Redesigning a nanobody against a Spartinivicinus dehydrogenase

The target is a dehydrogenase from Spartinivicinus, possibly a single domain of it: MSTTPSLEALFNQLANGIKQASSEVNQETLTNWINRCQELAECFKQGDEAAYQQGQDTVCQLINYWPQLTHLISRDLLWLLGGECLHFMPEEEIAVYQQLEELQASAEAANQSFDWQETKQLLNTQKTNSQVTTNKQFH

The starting nanobody, numbered sequentially like the target: EVQLVESGGGLVQPGGSLRLSCAASGGTSSSNGMGWFRQAPGKEREFVAAILLGSGGTAYADSVKGRFTISADNSKNTAYLQMNSLKPEDTAVYYCAKQRSDGGLDWGQGTLVTVSS

Predicted starting complex, target first:
């Protein structure tokens, strides 16, 4: 079973993140962004290919106008949207996603399950966890 | 919990070859990815190569592509890294990692590879 995130789910996640962030400040302006993300999620649910351009535009505008919310935009969302969104991704990160898709294709061809997030972690892990226990300089 | 034991490191001249092994024991996991990472003194740990044991699919860092080959023997729960055309910049401690079902990685202790004249 493939676990690739859907663009529907990623835009709903973004909408929810913006909603949580907007609780006290300038809620009317952020409501418009929340609605745009929810509408895009519905478009992707329906398979509307025109939504790619609109999604790219929305994400890029959000980064430009609301830089404090950029952390709410997942890297998977940037990659799966593509286009101008790739400008926000370093070359090394793009290479990780390219290989991730190649591994996914190999697993699908072998009729094997594939976990998008676990495999991405395998390809992209740096100092990610507690087995940096040999790093004594943090004391 | 999986225990990972690396072996095969050592001193080699530039242009030489080494083969690293990583034997996994204990624990079980539905995830079947294994990989190699390396860390040179003063640098962050970096990805080298990975293999999906079920499909045989592989991935490589650009810096090692064409020189290193990852493979596996599923019957021994062992991954291998064949390192050819070694360069001084390949000098590092090489770590094996294996996916866990909870989304994390298990790590080995590391094996030192030194490429020097």
């Amino acid at each position: 079973m493939s676990t690739t995130p859907s663009l529907e789910a990623l835009f709903n996640q973004l909408a929810n993140g913006i909603k949580q962030a907007s609780s006290e400040v300038n809620q009317e302006t952020l409501t418009n962004w929340i609605n745009r993300c929810q509408e895009l999620a519905e478009c992707f649910k329906q398979g509307d290919e025109a939504a790619y351009q609109q999604g790219q535009d929305t994400v890029c505008q959000l980064i430009n106008y609301w830089p404090q919310l950029t952390h709410l935009i997942s890297r998977d969302l940037l990659w799966l949207l593509g286009g101008e969104c790739l400008h926000f991704m370093p070359e090394e990160e793009i290479a990780v996603y390219q290989q991730l898709e190649e591994l996914q294709a190999s697993a699908e061809a072998a009729n094997q399950s594939f976990d998008w997030q676990e495999t991405k972690q395998l390809l992209n892990t740096q100092k990610t966890n507690s087995q940096v226990t040999t790093n004594k300089q943090f004391h | 919990e999986v225990q990972l034991v690396e072996s095969g490191g050592g001193l080699v001249q530039p242009g030489g070859s080494l083969r690293l092994s990583c034997a996994a024991s204990g624990g079980t996991s539905s995830s079947n990815g294994m990989g190699w990472f390396r860390q040179a003194p003063g640098k962050e740990r970096e990805f080298v190569a990975a293999i999906l044991l079920g499909s045989g699919g592989t991935a490589y860092a650009d810096s090692v592509k064409g020189r290193f080959t990852i493979s596996a023997d599923n019957s021994k729960n062992t991954a291998y890294l064949q390192m050819n055309s070694l360069k001084p910049e390949d000098t590092a401690v090489y770590y094996c990692a294996k996916q866990r079902s909870d989304g994390g990685l298990d790590w080995g202790q590391g094996t030192l590879v030194t490429v020097s004249s």

All structures and binding effects here are computed and would need experimental confirmation.

1. Is p.Leu52Glu + p.Gly54Asn + p.Ser55Thr + p.Thr58Ile a gain or a loss for binding? Result: seemingly a large predicted loss. All four swaps lie in CDR2, and no reliable pose emerges. In the starting design, binder Leu52 rests against the target's Leu103 and Phe114, while binder Ser55 hydrogen-bonds to target Ser106. Putting a charge on that greasy patch is a plausible culprit, but the swaps cannot be separated.

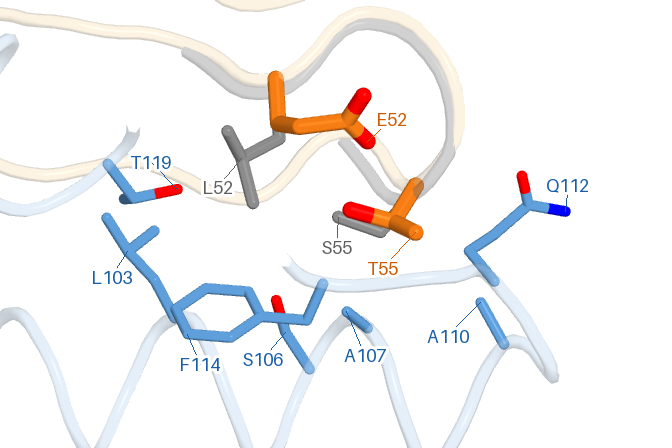
Swaps p.Ser55Thr + p.Leu52Glu on the earlier pose near target Leu103, Ser106 and Phe114, with old side chains gray, new ones orange and target residues blue. Only one of the repeated predictions is pictured each time, with dashes for its possible hydrogen bonds; the text counts only contacts that most of the models share.

2. Would p.Gly57Tyr + p.Gly103His bind better or worse than the incumbent? Result: far worse, by prediction. Binder Gly57 in CDR2 grazes the target's Leu103 and Ser106, and Gly103 in CDR3 grazes its Glu118 and Gln121. With rings at both positions, the complex cannot be placed with confidence, perhaps because of crowding.

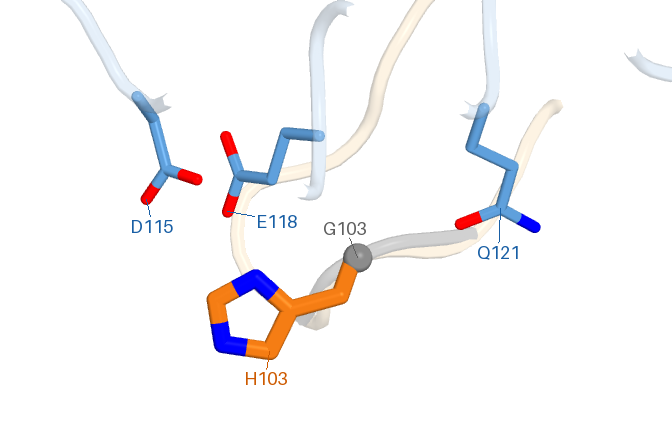
Swap p.Gly103His, overlaid on the earlier pose beside target Asp115, Glu118 and Gln121.

3. Would ordering p.Ser31Arg + p.Leu52Glu + p.Ser55Tyr + p.Ala59Val give me a better binder? Result: no, a much worse one is expected. No dependable pose remains. Leu52 again gives way to a charge, and three small side chains grow: Ser31 in CDR1 near target Glu118, Ser55 at target Ser106, and Ala59 in CDR2 against target Gln99. Any could contribute.

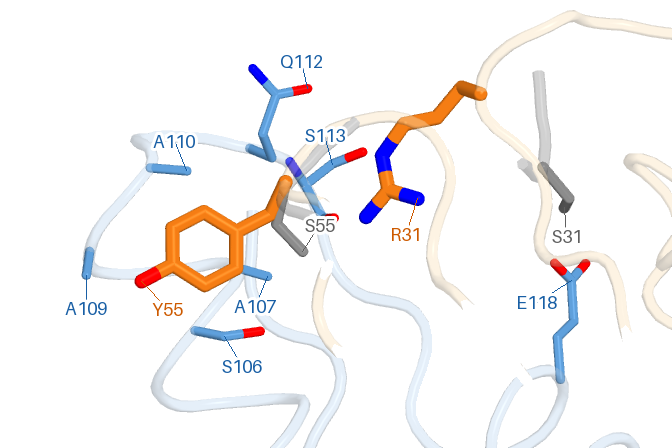
Swaps p.Ser55Tyr + p.Ser31Arg, overlaid on the earlier pose with target Ser106, Gln112 and Glu118.

4. Does p.Ala50Val + p.Leu52Phe + p.Gln99Pro + p.Gly103Thr improve the fit? Result: no, predicted binding worsens sharply. Binder Ala50 in CDR2 lies against target Leu122, and binder Gln99 in CDR3 hydrogen-bonds to the backbone of target Glu118. Proline cannot supply that bond, and the other swaps add bulk at the interface. The pose becomes too uncertain to single out a cause.

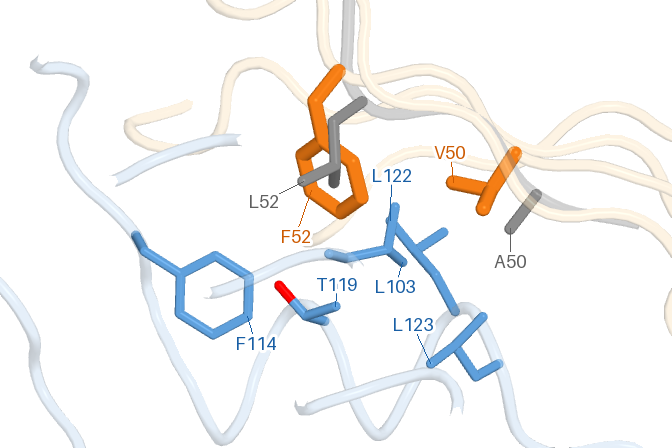
Swaps p.Leu52Phe + p.Ala50Val among target Leu103, Phe114, Leu122 and Leu123.

5. Is p.Gly57Val a gain or a loss? Result: seemingly a heavy loss in predicted binding. This swap alone leaves no convincing pose. Binder Gly57 sits close to the target helix bearing Leu103 and Ser106, so there may be no room for a side chain, or the loop may need a backbone shape that favors glycine.

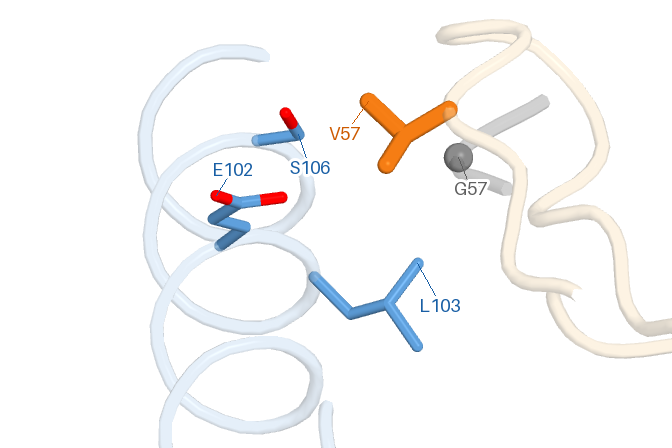
Swap p.Gly57Val beside target Glu102, Leu103 and Ser106.

6. Would p.Gln99Asn bind better or worse than the incumbent? Result: better, as modelled, and it becomes the incumbent. The shorter CDR3 amide still nestles against the target's Glu118 and Leu122, though the hydrogen bond to the Glu118 backbone is missing from this model. Asparagine may fit more comfortably, but the contacts do not explain the gain.

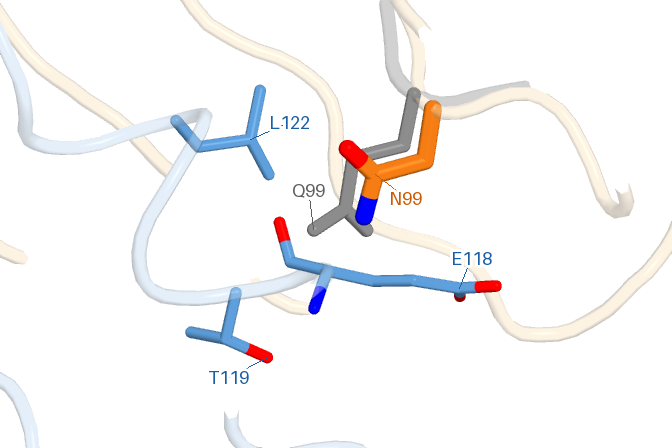
Swap p.Gln99Asn with target Glu118, Thr119 and Leu122.

7. Would ordering p.Gly104Ser give me a better binder? Result: no, a predicted equivalent, so the incumbent stays. Binder Gly104 in CDR3 only brushes target Gln121, and serine makes no lasting contact. Binder Asn99 shows a hydrogen bond to the target's Glu118 backbone here, without evident benefit.

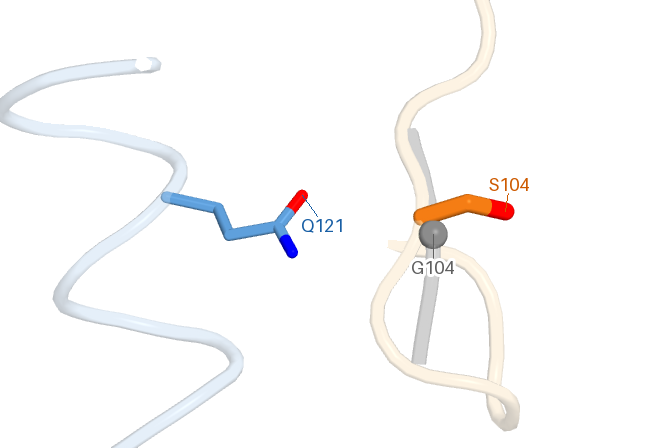
Swap p.Gly104Ser near target Gln121.

8. Does p.Ser31Pro improve the fit? Result: no, predicted binding is essentially unchanged, and the swap is not kept. Neither serine nor proline at this CDR1 position touches the target consistently. The bond from binder Asn99 to target Glu118 appears again, suggesting that it comes and goes between similar models.

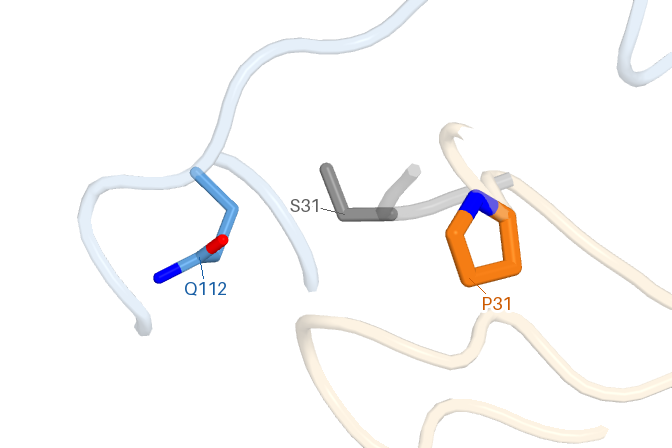
Swap p.Ser31Pro with target Gln112.

9. Is p.Gly57Arg a gain or a loss? Result: seemingly a severe loss, by prediction. Arginine is long, flexible and charged, yet like valine it leaves no trustworthy pose. Two such different replacements suggest that the binder needs glycine itself opposite target Leu103 and Ser106.

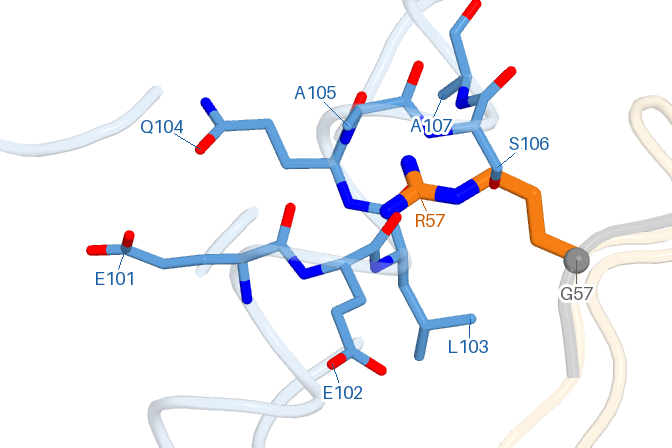
Swap p.Gly57Arg, overlaid on the earlier pose along target Glu101 to Ala107.

10. Would p.Leu105Gln bind better or worse than the incumbent? Result: worse, in the prediction. Binder Leu105 in CDR3 leans on the target's Gln121 and Leu122. Glutamine stays against Gln121 and hydrogen-bonds to its backbone, but loses Leu122. The new bond apparently does not repay the lost hydrophobic contact, even with binder Asn99 gaining contacts nearby.

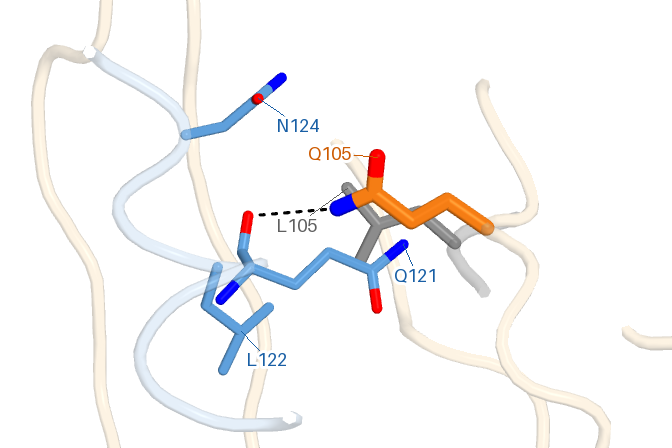
Swap p.Leu105Gln beside target Gln121, Leu122 and Asn124.

11. Would ordering p.Asn32Ser + p.Thr58Ala + p.Gly103Asp + p.Gly104Ser give me a better binder? Result: yes, a better one is expected, and all four swaps enter the incumbent. Binder Asp103 hydrogen-bonds through its backbone to target Gln121, and framework Phe37 gains contact with target Thr125. The binder's Ser32 in CDR1 has no stable contact, while its Ala58 and Ser104 just skim target Leu103 and Gln121, respectively. The new bond may help, but it does not use the acidic side chain, and no single swap can take the credit.

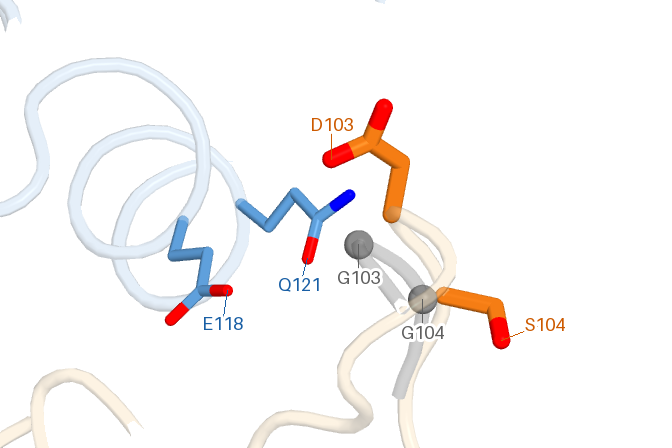
Swaps p.Gly103Asp + p.Gly104Ser near target Glu118 and Gln121.

12. Does p.Gly35Ile + p.Gly57Leu improve the fit? Result: no, computed binding worsens greatly. Binder Gly35 in CDR1 lightly meets target Leu122, so isoleucine could either fill space or collide. With no credible pose, we cannot tell. Losing Gly57 has been enough to cause this before, which leaves position 35 an open question.

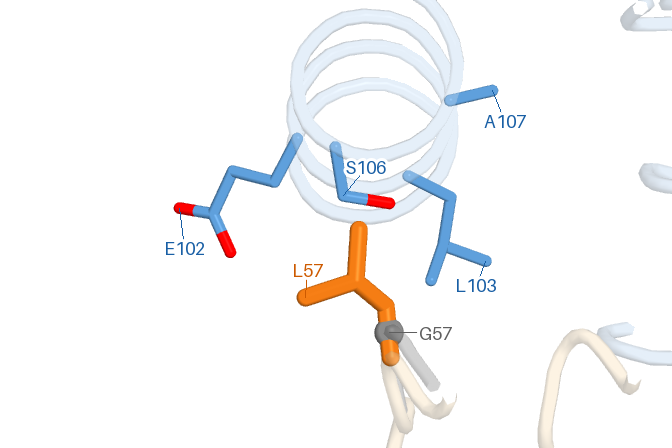
Swap p.Gly57Leu, overlaid on the earlier pose beside target Glu102, Leu103, Ser106 and Ala107.

13. Is p.Gly33Val + p.Gly54Ser a gain or a loss? Result: seemingly a predicted gain, and the pair joins the incumbent. Where binder Gly33 in CDR1 hardly reached target Leu122, valine settles against Glu118, Thr119 and Leu122. Binder Ser54 only brushes the target loop at Gln112 and Ser113. The pose shifts: binder Ser32 gains a backbone hydrogen bond to target Glu118, Leu52 reaches target Ala107, Phe47 trades target Leu122 for Gln99, and Ser55 lets go of target Ser106. Valine filling a gap is the likelier explanation, though it is not tested alone.

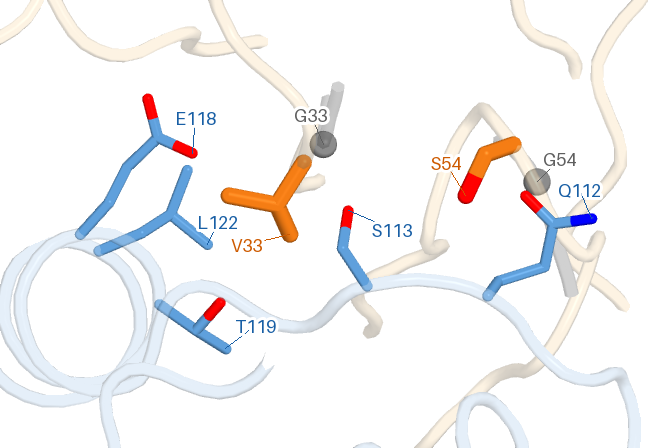
Swaps p.Gly33Val + p.Gly54Ser with target Gln112, Ser113, Glu118, Thr119 and Leu122.

14. Would p.Ser32Thr + p.Gly57Thr bind better or worse than the incumbent? Result: far worse, as computed. Binder Ser32 holds target Glu118 through both backbone and side chain. Threonine keeps the hydroxyl but adds a methyl, and its effect is unreadable because no firm pose survives. Replacing Gly57 could account for the whole loss.

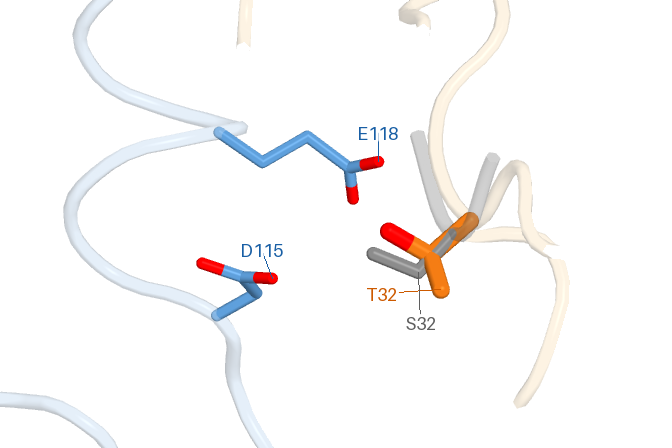
Swap p.Ser32Thr, overlaid on the earlier pose near target Asp115 and Glu118.

15. Would ordering p.Ser31Thr give me a better binder? Result: no, a worse one is predicted, so the incumbent stands. Both serine and threonine only graze target Glu118, and the changes lie elsewhere. Binder Val33 loses target Glu118 and Thr119, and Leu52 loses target Ala107. Binder Ser54, Ser55 and Leu105 pick up target Gln112, Ser106 and Leu122, respectively, apparently without compensating. Since proline was tolerated on an earlier incumbent, the cost may be specific to threonine or to the shifted pose.

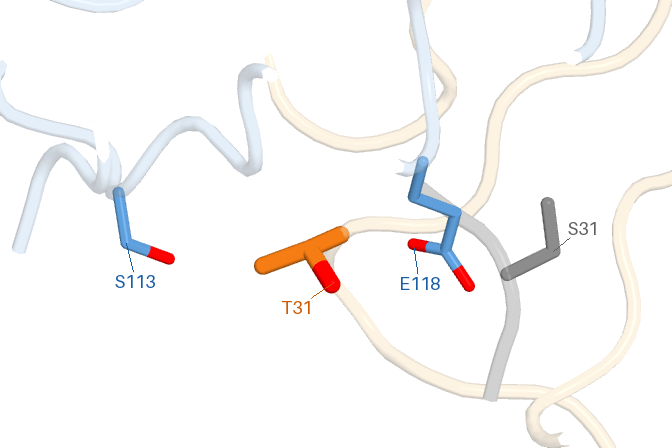
Swap p.Ser31Thr near target Ser113 and Glu118, with the old binder overlaid on the new pose.

The best design overall is variant 13, carrying p.Asn32Ser + p.Gly33Val + p.Gly54Ser + p.Thr58Ala + p.Gln99Asn + p.Gly103Asp + p.Gly104Ser. It is predicted to bind far better than the start, with moderate confidence in its interface.

Its sequence: EVQLVESGGGLVQPGGSLRLSCAASGGTSSSSVMGWFRQAPGKEREFVAAILLSSGGAAYADSVKGRFTISADNSKNTAYLQMNSLKPEDTAVYYCAKNRSDDSLDWGQGTLVTVSS

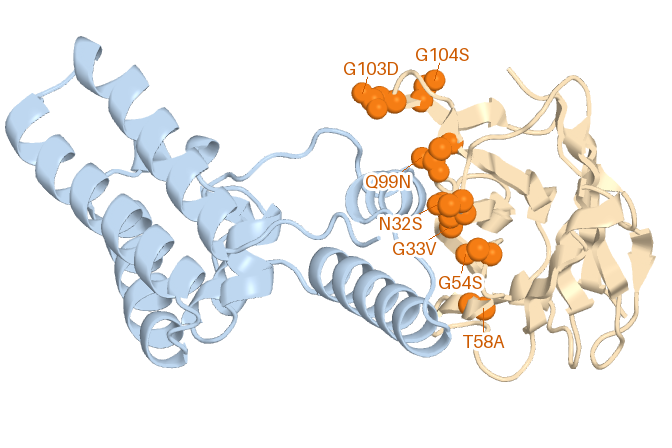
The final complex, target pale blue and binder pale orange, with side chains that differ from the start as orange spheres.

What does this target want? The predictions favor hydrophobic cover for its helices. The binder's Leu52 meets target Leu103, Ala107 and Phe114, its Val33 meets Thr119 and Leu122, and its small Ala59 meets Gln99 and Leu103. The binder's Phe37, Phe47, Leu105 and Trp107 together cover target Leu122, Leu123 and Thr125.

At the target's Glu118 and Gln121, the predictions favor compact polar partners. Binder Ser32 bonds to Glu118, Asn99 bonds to both the Glu118 backbone and Gln121, and the backbone of Asp103 bonds to Gln121.

Above all, they favor keeping binder Gly57, since every variant replacing it loses a reliable pose. They also count against glutamine at binder position 105 and threonine at 31. Replacing Leu52 looks risky too, although it is only ever changed alongside other swaps.